# Reading a minibinder interface on a PPC domain protein

The target is a PPC domain-containing protein from unclassified Bacillota, and the sequence shown may be just one domain of it.

Target: MSTYRYLEGAVPVVLHVEAGKDIAEELGRFFTEGDYKEIIILGCAGSLERAVANYPKDMSLPPVVEHVVMEGAYEVCTINGNVTWEEGKPKVHIHGSFAEKGTKVYGGAIGKGTRTFKSADFFLLAYK

Starting design, an 83-residue minibinder: GKEFRESVKKVLAALKSGDESDEAFRLFSEMSELLKEVIEKNPEAAKVAEVITANVDFSNYDQYSEKAKKAIIKAFEKYLKAS

Predicted complex (target, then binder):
Amino acid sequence: MSTYRYLEGAVPVVLHVEAGKDIAEELGRFFTEGDYKEIIILGCAGSLERAVANYPKDMSLPPVVEHVVMEGAYEVCTINGNVTWEEGKPKVHIHGSFAEKGTKVYGGAIGKGTRTFKSADFFLLAYK
Amino acid sequence: GKEFRESVKKVLAALKSGDESDEAFRLFSEMSELLKEVIEKNPEAAKVAEVITANVDFSNYDQYSEKAKKAIIKAFEKYLKAS
């Protein structure tokens, strides 16, 4: 059964992240400094020099989560998710896809250590 | 069996120290593989598997969320005491 919730009072934001930054850290910092209740991440346009992706190895349970670190030049196709509070700390929950040489696409849950190459713009809805 | 028990000890130490390194993640993945080998014959391991299944969130890059860490630590400690 599908459920929904409304985001009352959400404000659109474009967050520009400079070169060489950990995107989870930057999103978490923006969230914390703004003291938001939640941020929805609608998308991202930018480039990465390091990408960390987590994904299930297969469909078996209990899950085995693979953790892949890729270094190279990548173009972001998608990054979406949210940031919320968990026990007084920002919980950055993002998935995404990114392309190598314009042809190979990788992705999964985007992990800490994912770092911008030149920059990235994040398109957000933020509310209190 | 004994190999799984040793893997649990390593992962437990990493979780309790807040170690979120690539190596810590590898240890967790290795533990999960070993768990699958013993789950059918070890009821205490099956309990660990239930907690991991409920708390490791593939849609979240952080299997080390505070809630998940607490639940998994508790399950590991209970397993080590019981086995």
């Amino acid at each position: 059964m599908s459920t929904y919730r409304y985001l009352e009072g959400a404000v659109p934001v474009v967050l520009h992240v400079e070169a060489g930054k950990d995107i989870a850290e930057e999103l978490g910092r923006f969230f914390t400094e703004g003291d938001y209740k939640e941020i929805i991440i609608l998308g991202c346009a930018g480039s990465l020099e390091r990408a960390v992706a987590n994904y299930p190895k297969d469909m078996s349970l209990p899950p085995v989560v693979e953790h892949v670190v890729m270094e190279g030049a990548y173009e972001v196709c998608t990054i979406n998710g949210n940031v919320t509070w968990e026990e007084g700390k920002p919980k950055v929950h993002i998935h995404g896809s990114f392309a190598e040489k314009g042809t190979k696409v990788y992705g999964g849950a985007i992990g800490k250590g994912t770092r911008t190459f030149k920059s990235a713009d994040f398109f957000l809805l933020a509310y209190k | 069996g004994k190999e799984f028990r040793e893997s649990v000890k390593k992962v437990l130490a990493a979780l309790k120290s807040g170690d979120e390194s690539d190596e810590a993640f590898r240890l967790f993945s290795e533990m999960s593989e070993l768990l699958k080998e013993v789950i059918e014959k070890n009821p205490e391991a099956a309990k660990v598997a239930e907690v991991i299944t409920a708390n490791v969130d593939f849609s979240n890059y952080d299997q080390y969320s505070e809630k998940a860490k607490k639940a998994i630590i508790k399950a590991f400690e209970k397993y080590l005491k019981a086995s």

All structures and outcomes here are model predictions rather than experimental findings.

The binder's helix 2 lies along the target's K57–V64 loop and the adjoining strand, with binder K36 reaching target D58, S60, P62 and V64. Helix 3 touches the same loop. The binder loop after it meets target H93, H95, G111 and K112, and helix 4 sits by target E86, E87 and K89.

Each mutant is compared with the reference, the best design so far. Mutations always refer to binder residues.

## 1. Y61K

Does Y61K gain or lose affinity for the target compared with the reference?

Prediction: It loses affinity. Binder Y61, in the loop after helix 3, rests on target G111 and K112. The lysine lies against target N54 and V65 instead, while binder D62 picks up G111 and binder E66 picks up E87. These new contacts apparently do not make up for a broad aromatic ring.

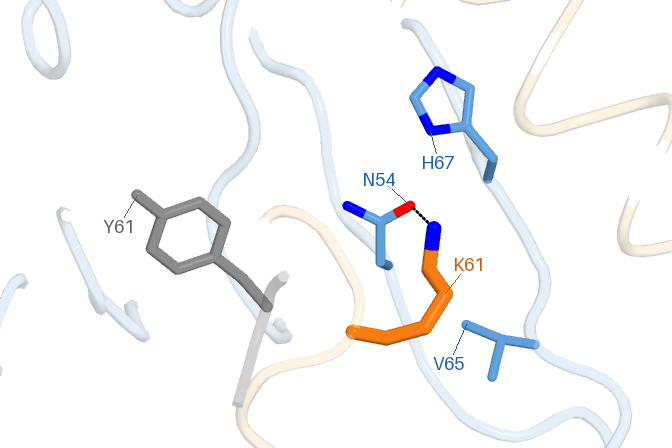
Y61K near target N54, V65 and H67, with the old binder laid onto the new pose, the old side chain gray, the new one orange and target residues blue. These views use one predicted model apiece and draw its polar contacts as dashes; the text counts only contacts that most of the models share.

## 2. F25N and E33M

Do F25N and E33M together weaken binding?

Prediction: Yes, greatly. Both sit in helix 2, where F25 covers target H67, and E33 forms a salt bridge with target K57 and touches V64. The mutant cannot be placed reliably on the target. Losing the ring, the charge or both could be responsible.

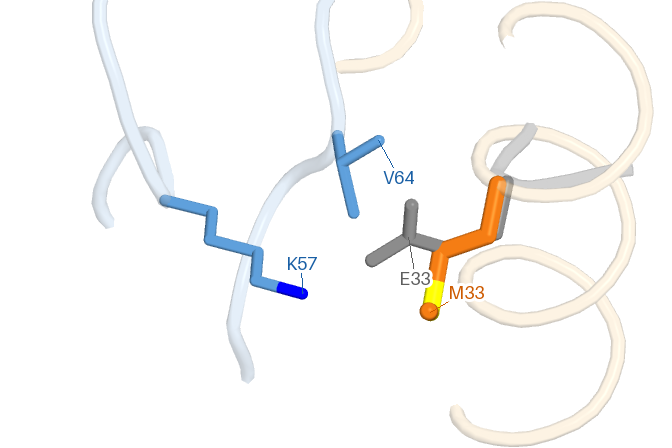
E33M beside target K57 and V64, with the mutant laid onto the earlier design's pose.

## 3. E20M

How should E20M rank against the reference in binding the target?

Prediction: Far below it. Binder E20, in the loop before helix 2, pairs with target K112. Uncharged methionine cannot form that salt bridge, which may explain the drop, although the mutant's pose is too uncertain to confirm it.

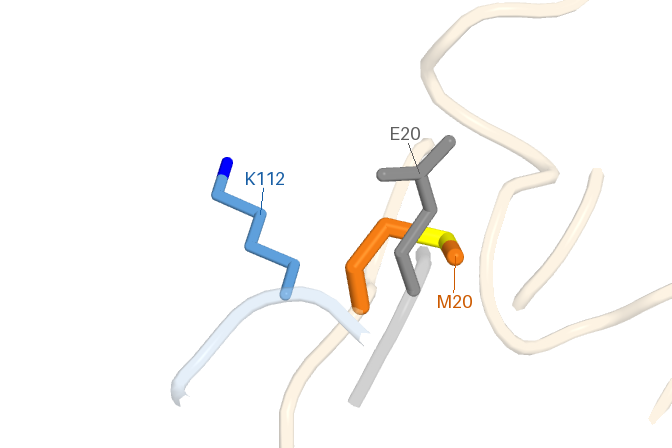
E20M beside target K112.

## 4. D22Y and E33Y

Is the mutant carrying D22Y and E33Y a stronger binder, a weaker binder, or unchanged?

Prediction: A much weaker binder. In helix 2, D22 pairs with target R50 and hydrogen-bonds to H67, while E33 pairs with target K57. Bulky, neutral tyrosines can keep neither salt bridge. No dependable pose emerges, and the effects of the two mutations cannot be separated.

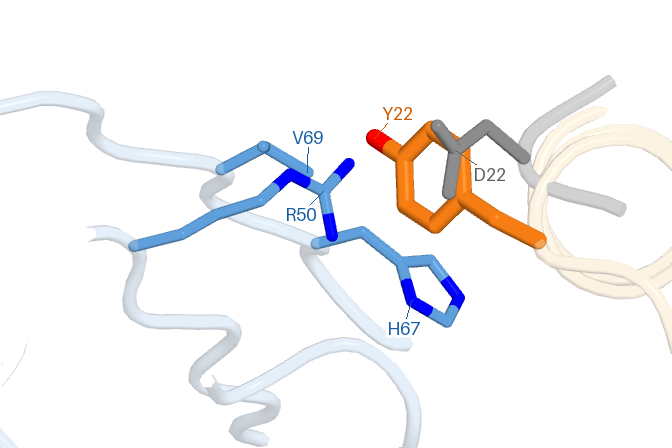
D22Y among target R50, H67 and V69.

## 5. S59Q

Determine whether S59Q retains, exceeds or falls short of the binding of the reference.

Prediction: It falls far short. Binder S59, in the loop after helix 3, hydrogen-bonds to target H93 and, through its backbone, to H95. Glutamine is also polar, but may be too long for a spot that suits a small hydroxyl. Where the mutant sits is unclear.

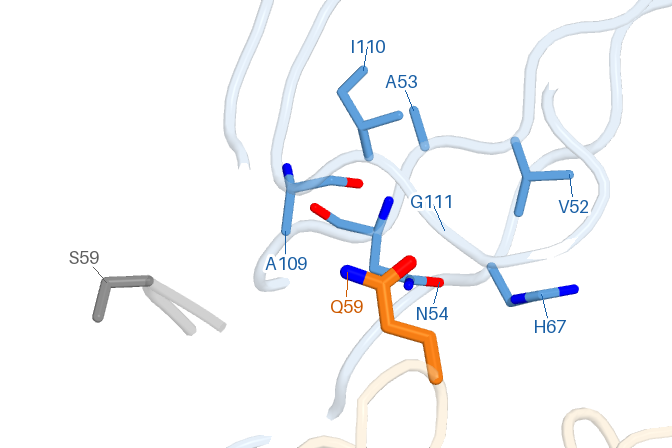
S59Q near target V52, N54, H67 and A109, with the mutant laid onto the earlier design's pose.

## 6. S29I and E66R

Does combining S29I and E66R gain or lose affinity?

Prediction: It loses affinity. S29 in helix 2 hydrogen-bonds to the backbone of target V65, which an isoleucine side chain cannot do. E66 in helix 4 contacts target E86 and pairs with K89, which arginine would tend to repel. Either could matter, and the model settles on no clear pose.

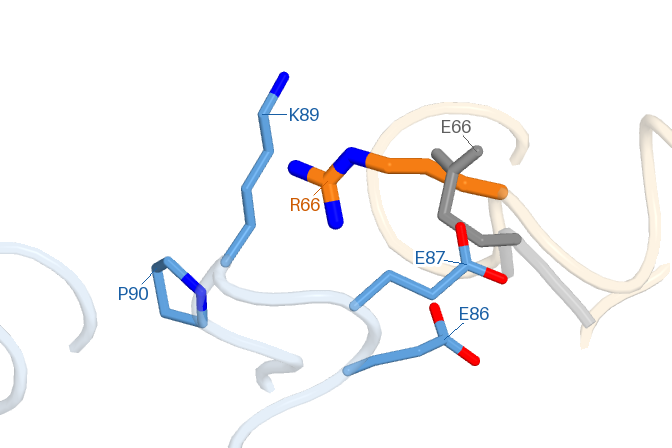
E66R near target E86, E87, K89 and P90.

## 7. E20W and V56K

Does the pair E20W and V56K weaken binding?

Prediction: Yes. Tryptophan removes the charge that binder E20 offers target K112. Lysine puts a charge where binder V56, a loop residue, grazes the nonpolar target P63 and V65. The pose is unreliable, and the contacts do not explain why this pair fares less badly than E20M alone.

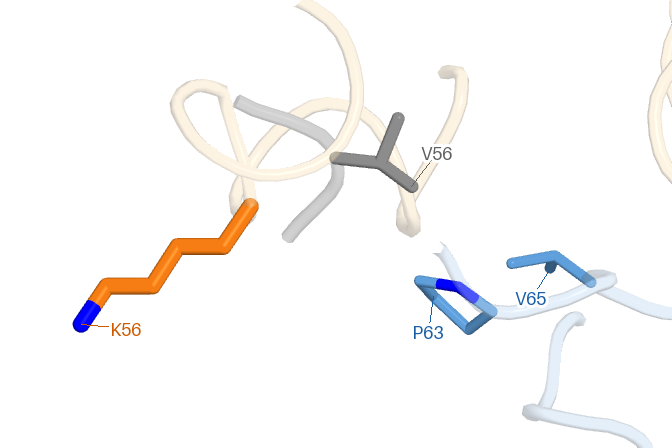
V56K beside target P63 and V65.

## 8. S32D and E66R

Where should S32D with E66R rank in binding, relative to the reference?

Prediction: Far below it. S32 in helix 2 sits against target V64, a nonpolar neighbor that is probably poor company for aspartate. E66R again reverses the charge facing target K89. The mutant has no trustworthy pose, and since E66R is never tested alone, its share is unknown.

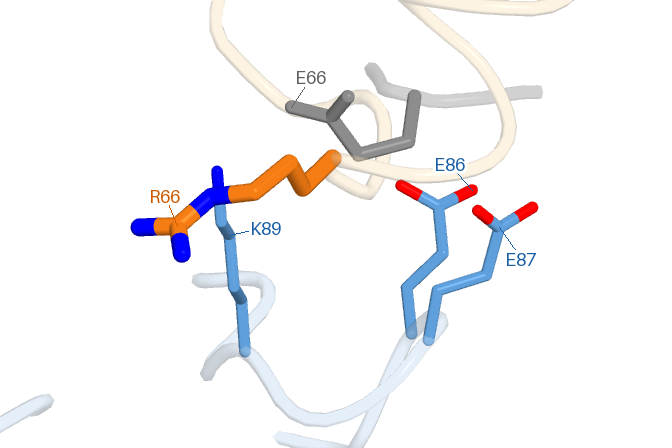
E66R near target E86, E87 and K89, with the mutant laid onto the earlier design's pose.

## 9. K36R

Sort K36R into one of three bins: stronger binder, weaker binder or no change.

Prediction: Stronger binder. Like the lysine, this helix 2 arginine pairs with target D58, hydrogen-bonds to the backbone of P62 and lies against P62 and V64. It also packs against target S60, now bonding to its backbone. The flat guanidinium group, rich in hydrogen-bond donors, probably fits this loop better.

Elsewhere, binder E33 settles against target K57, and binder E66 loses its salt bridge to K89. K36R is carried forward into the reference.

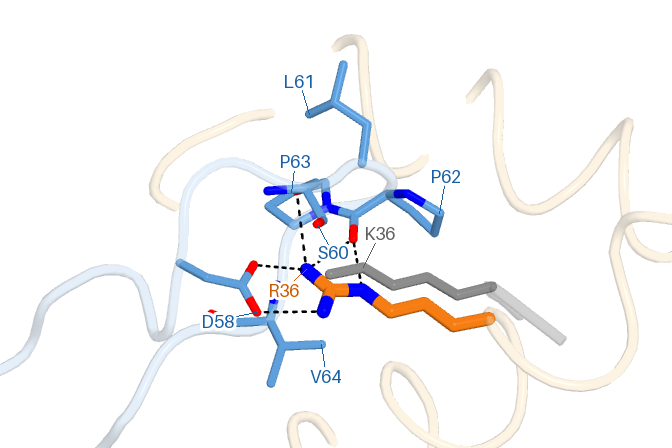
R36 replacing K36 beside target D58 and S60 through V64.

## 10. F58A

Does F58A retain, exceed or fall short of the reference's binding?

Prediction: It exceeds it. Binder F58, a loop residue, touches target P63 and V65 in the starting design but has no lasting contact in the current reference. Alanine nestles against target N54 and Y55. Binder Y61 gains target N54 and H67, and binder D62 hydrogen-bonds to the backbone of K112. Removing the bulky ring seems to let the loop seat better, and F58A joins the reference.

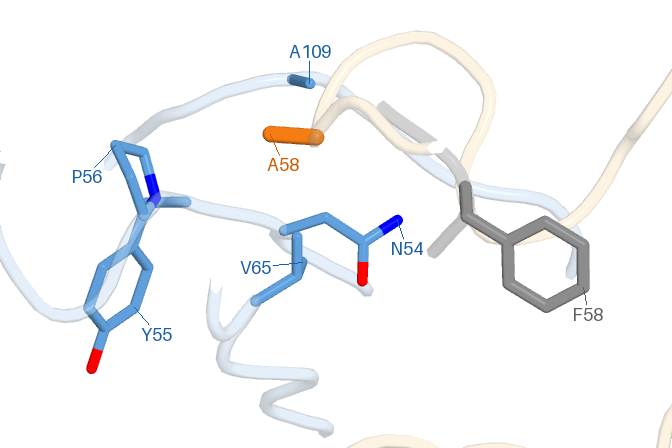
F58A near target N54, Y55, P56, V65 and A109, with the old binder laid onto the new pose.

## 11. V38E and E66D

Explain whether V38E with E66D gains or loses affinity.

Prediction: It gains affinity. Position 38 in helix 2 makes no consistent target contact before or after. In helix 4, D66 keeps the backbone hydrogen bond that E66 now makes to target E87 and restores the salt bridge to K89, despite lying near the like charge of E87. Binder D22 also reaches target V69, and binder D62 hydrogen-bonds to N54.

The shorter acid may be better placed for K89, but neither mutation is tested alone. Both enter the reference.

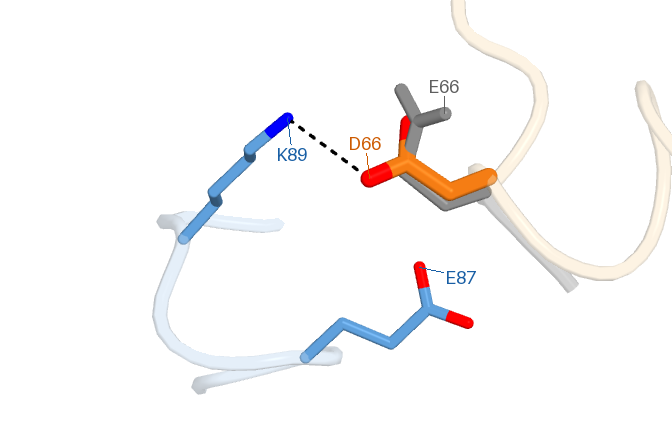
E66D beside target E87 and K89.

## 12. I39M

Does I39M weaken binding?

Prediction: Yes. I39 in helix 2 only brushes target P62. Methionine makes fuller contact there, but binder I52 loses its hold on target P63. The longer side chain may disturb the neighboring fit.

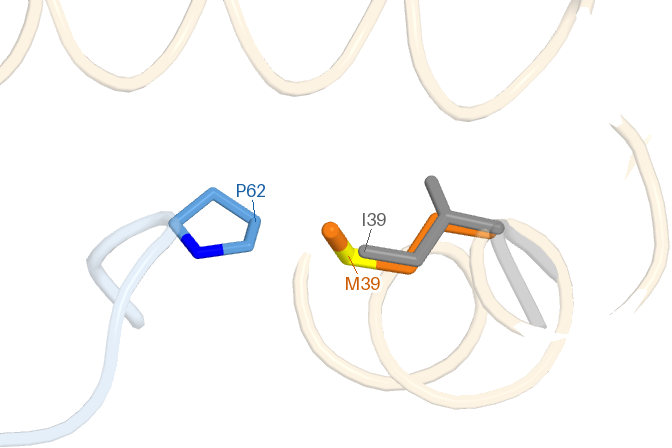
I39M beside target P62.

## 13. R36N and Y61E

How should R36N with Y61E rank against the reference in binding?

Prediction: Far below it. N36 keeps its packing and hydrogen bond with target P62 but loses D58, S60 and V64. Binder Y61 now lies on target N54, V65 and H67, whereas glutamate merely skims V92, H93 and I110 through K112. Binder I52 also leaves target P63, A58 leaves Y55, and D62 loses its bond to N54. Both the helix and the loop appear to loosen.

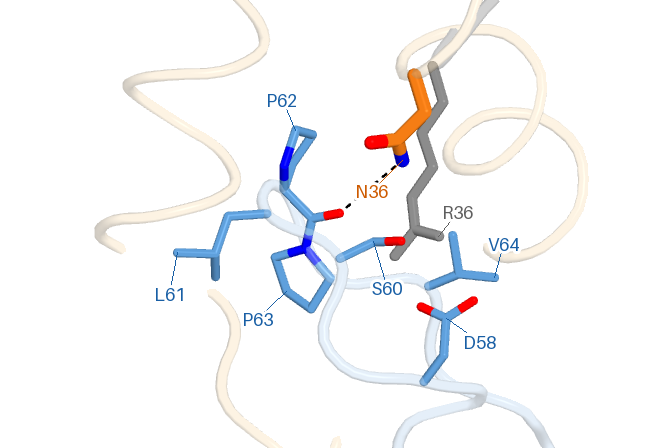
R36N beside target D58 and S60 through V64.

## 14. R36N

Is R36N alone a stronger binder, a weaker binder, or unchanged?

Prediction: A weaker binder. Short, neutral asparagine again holds only target P62, giving up the D58 salt bridge, and binder I52 loses P63. Length and positive charge both seem useful here. The drop is smaller than in mutant 13, suggesting that Y61E adds a cost of its own.

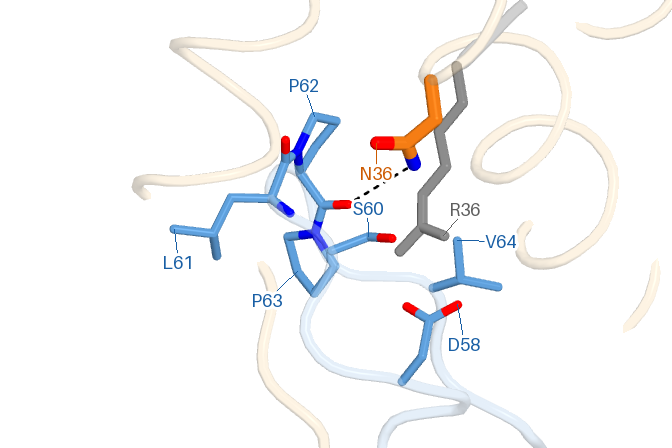
N36 in place of R36, near target D58 and S60 through V64.

## 15. A58P

Determine whether A58P retains, exceeds or falls short of the reference's binding.

Prediction: It falls short. Proline keeps alanine's contacts with target N54 and Y55 and adds P56 and V65, but binder D62 loses its hydrogen bond to N54. The rigid ring may constrain the binder loop in a way that outweighs the extra packing.

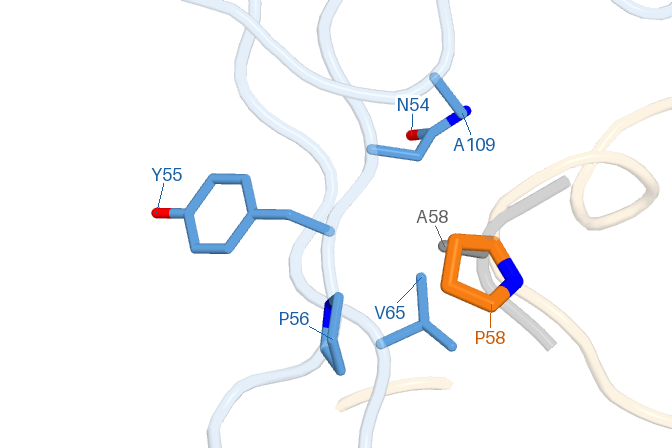
A58P among target N54, Y55, P56, V65 and A109.

## 16. G1D and A58P

Does G1D combined with A58P gain or lose affinity?

Prediction: It loses affinity. The binder's first residue has no stable target contact as glycine or aspartate. P58 makes the same contacts as in mutant 15, and binder D62 again loses its bond to target N54. Proline alone is enough to account for the result.

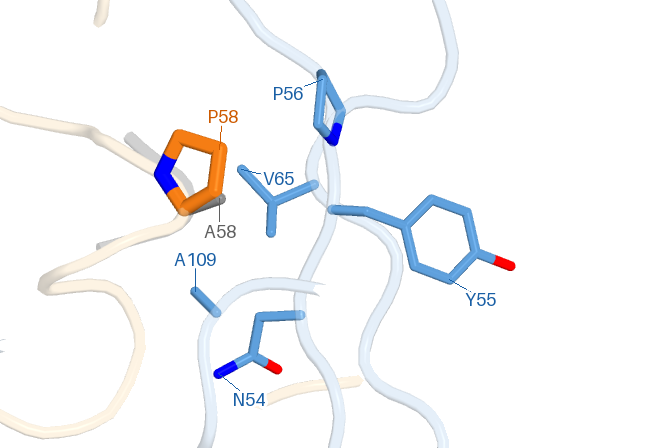
P58 in place of A58, near target N54, Y55, P56, V65 and A109.

## The overall best design

Mutant 11 is the best, carrying K36R, V38E, F58A and E66D. It is predicted to bind far better than the starting design, with a confidently modelled interface.

Final design: GKEFRESVKKVLAALKSGDESDEAFRLFSEMSELLREEIEKNPEAAKVAEVITANVDASNYDQYSDKAKKAIIKAFEKYLKAS

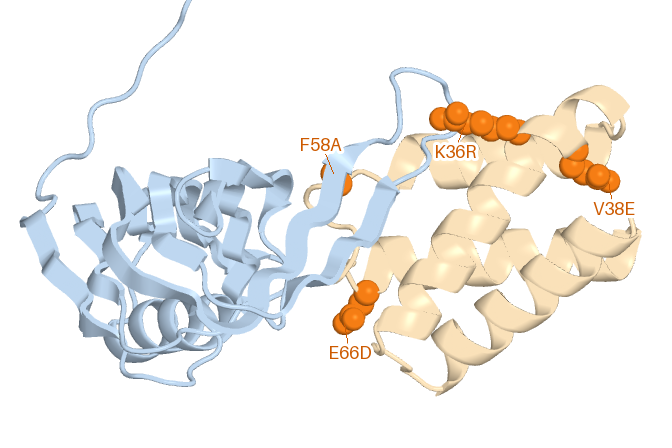
The whole final complex, with the target pale blue, the binder pale orange and side chains that differ from the start shown as orange spheres.

## What this target wants from a binder

The predictions favor a long, positive side chain at binder position 36, with arginine best of those tried, to meet target D58 and the loop backbone. Around it, binder L35, A49, I52 and V56 supply nonpolar packing against target P62 and P63.

In the loop after helix 3, they favor alanine at 58 against target N54 and Y55, a small hydroxyl at 59 for H93 and H95, and tyrosine at 61 over N54, V65 and H67.

They also favor keeping acids that face the target's positive residues: binder D22 for R50, E33 for K57 and D66 for K89. Binder F25 on target H67, S29 by V65 and S32 on V64 look worth keeping too, though evidence for all these positions comes only from paired mutations. Replacing binder E20 fares poorly, even though its salt bridge is absent from the final interface.

The predictions argue against asparagine at binder position 36, methionine at 39, phenylalanine or proline at 58, glutamine at 59, and lysine or glutamate at 61. Extra contact at one position can come at the cost of a neighbor's fit.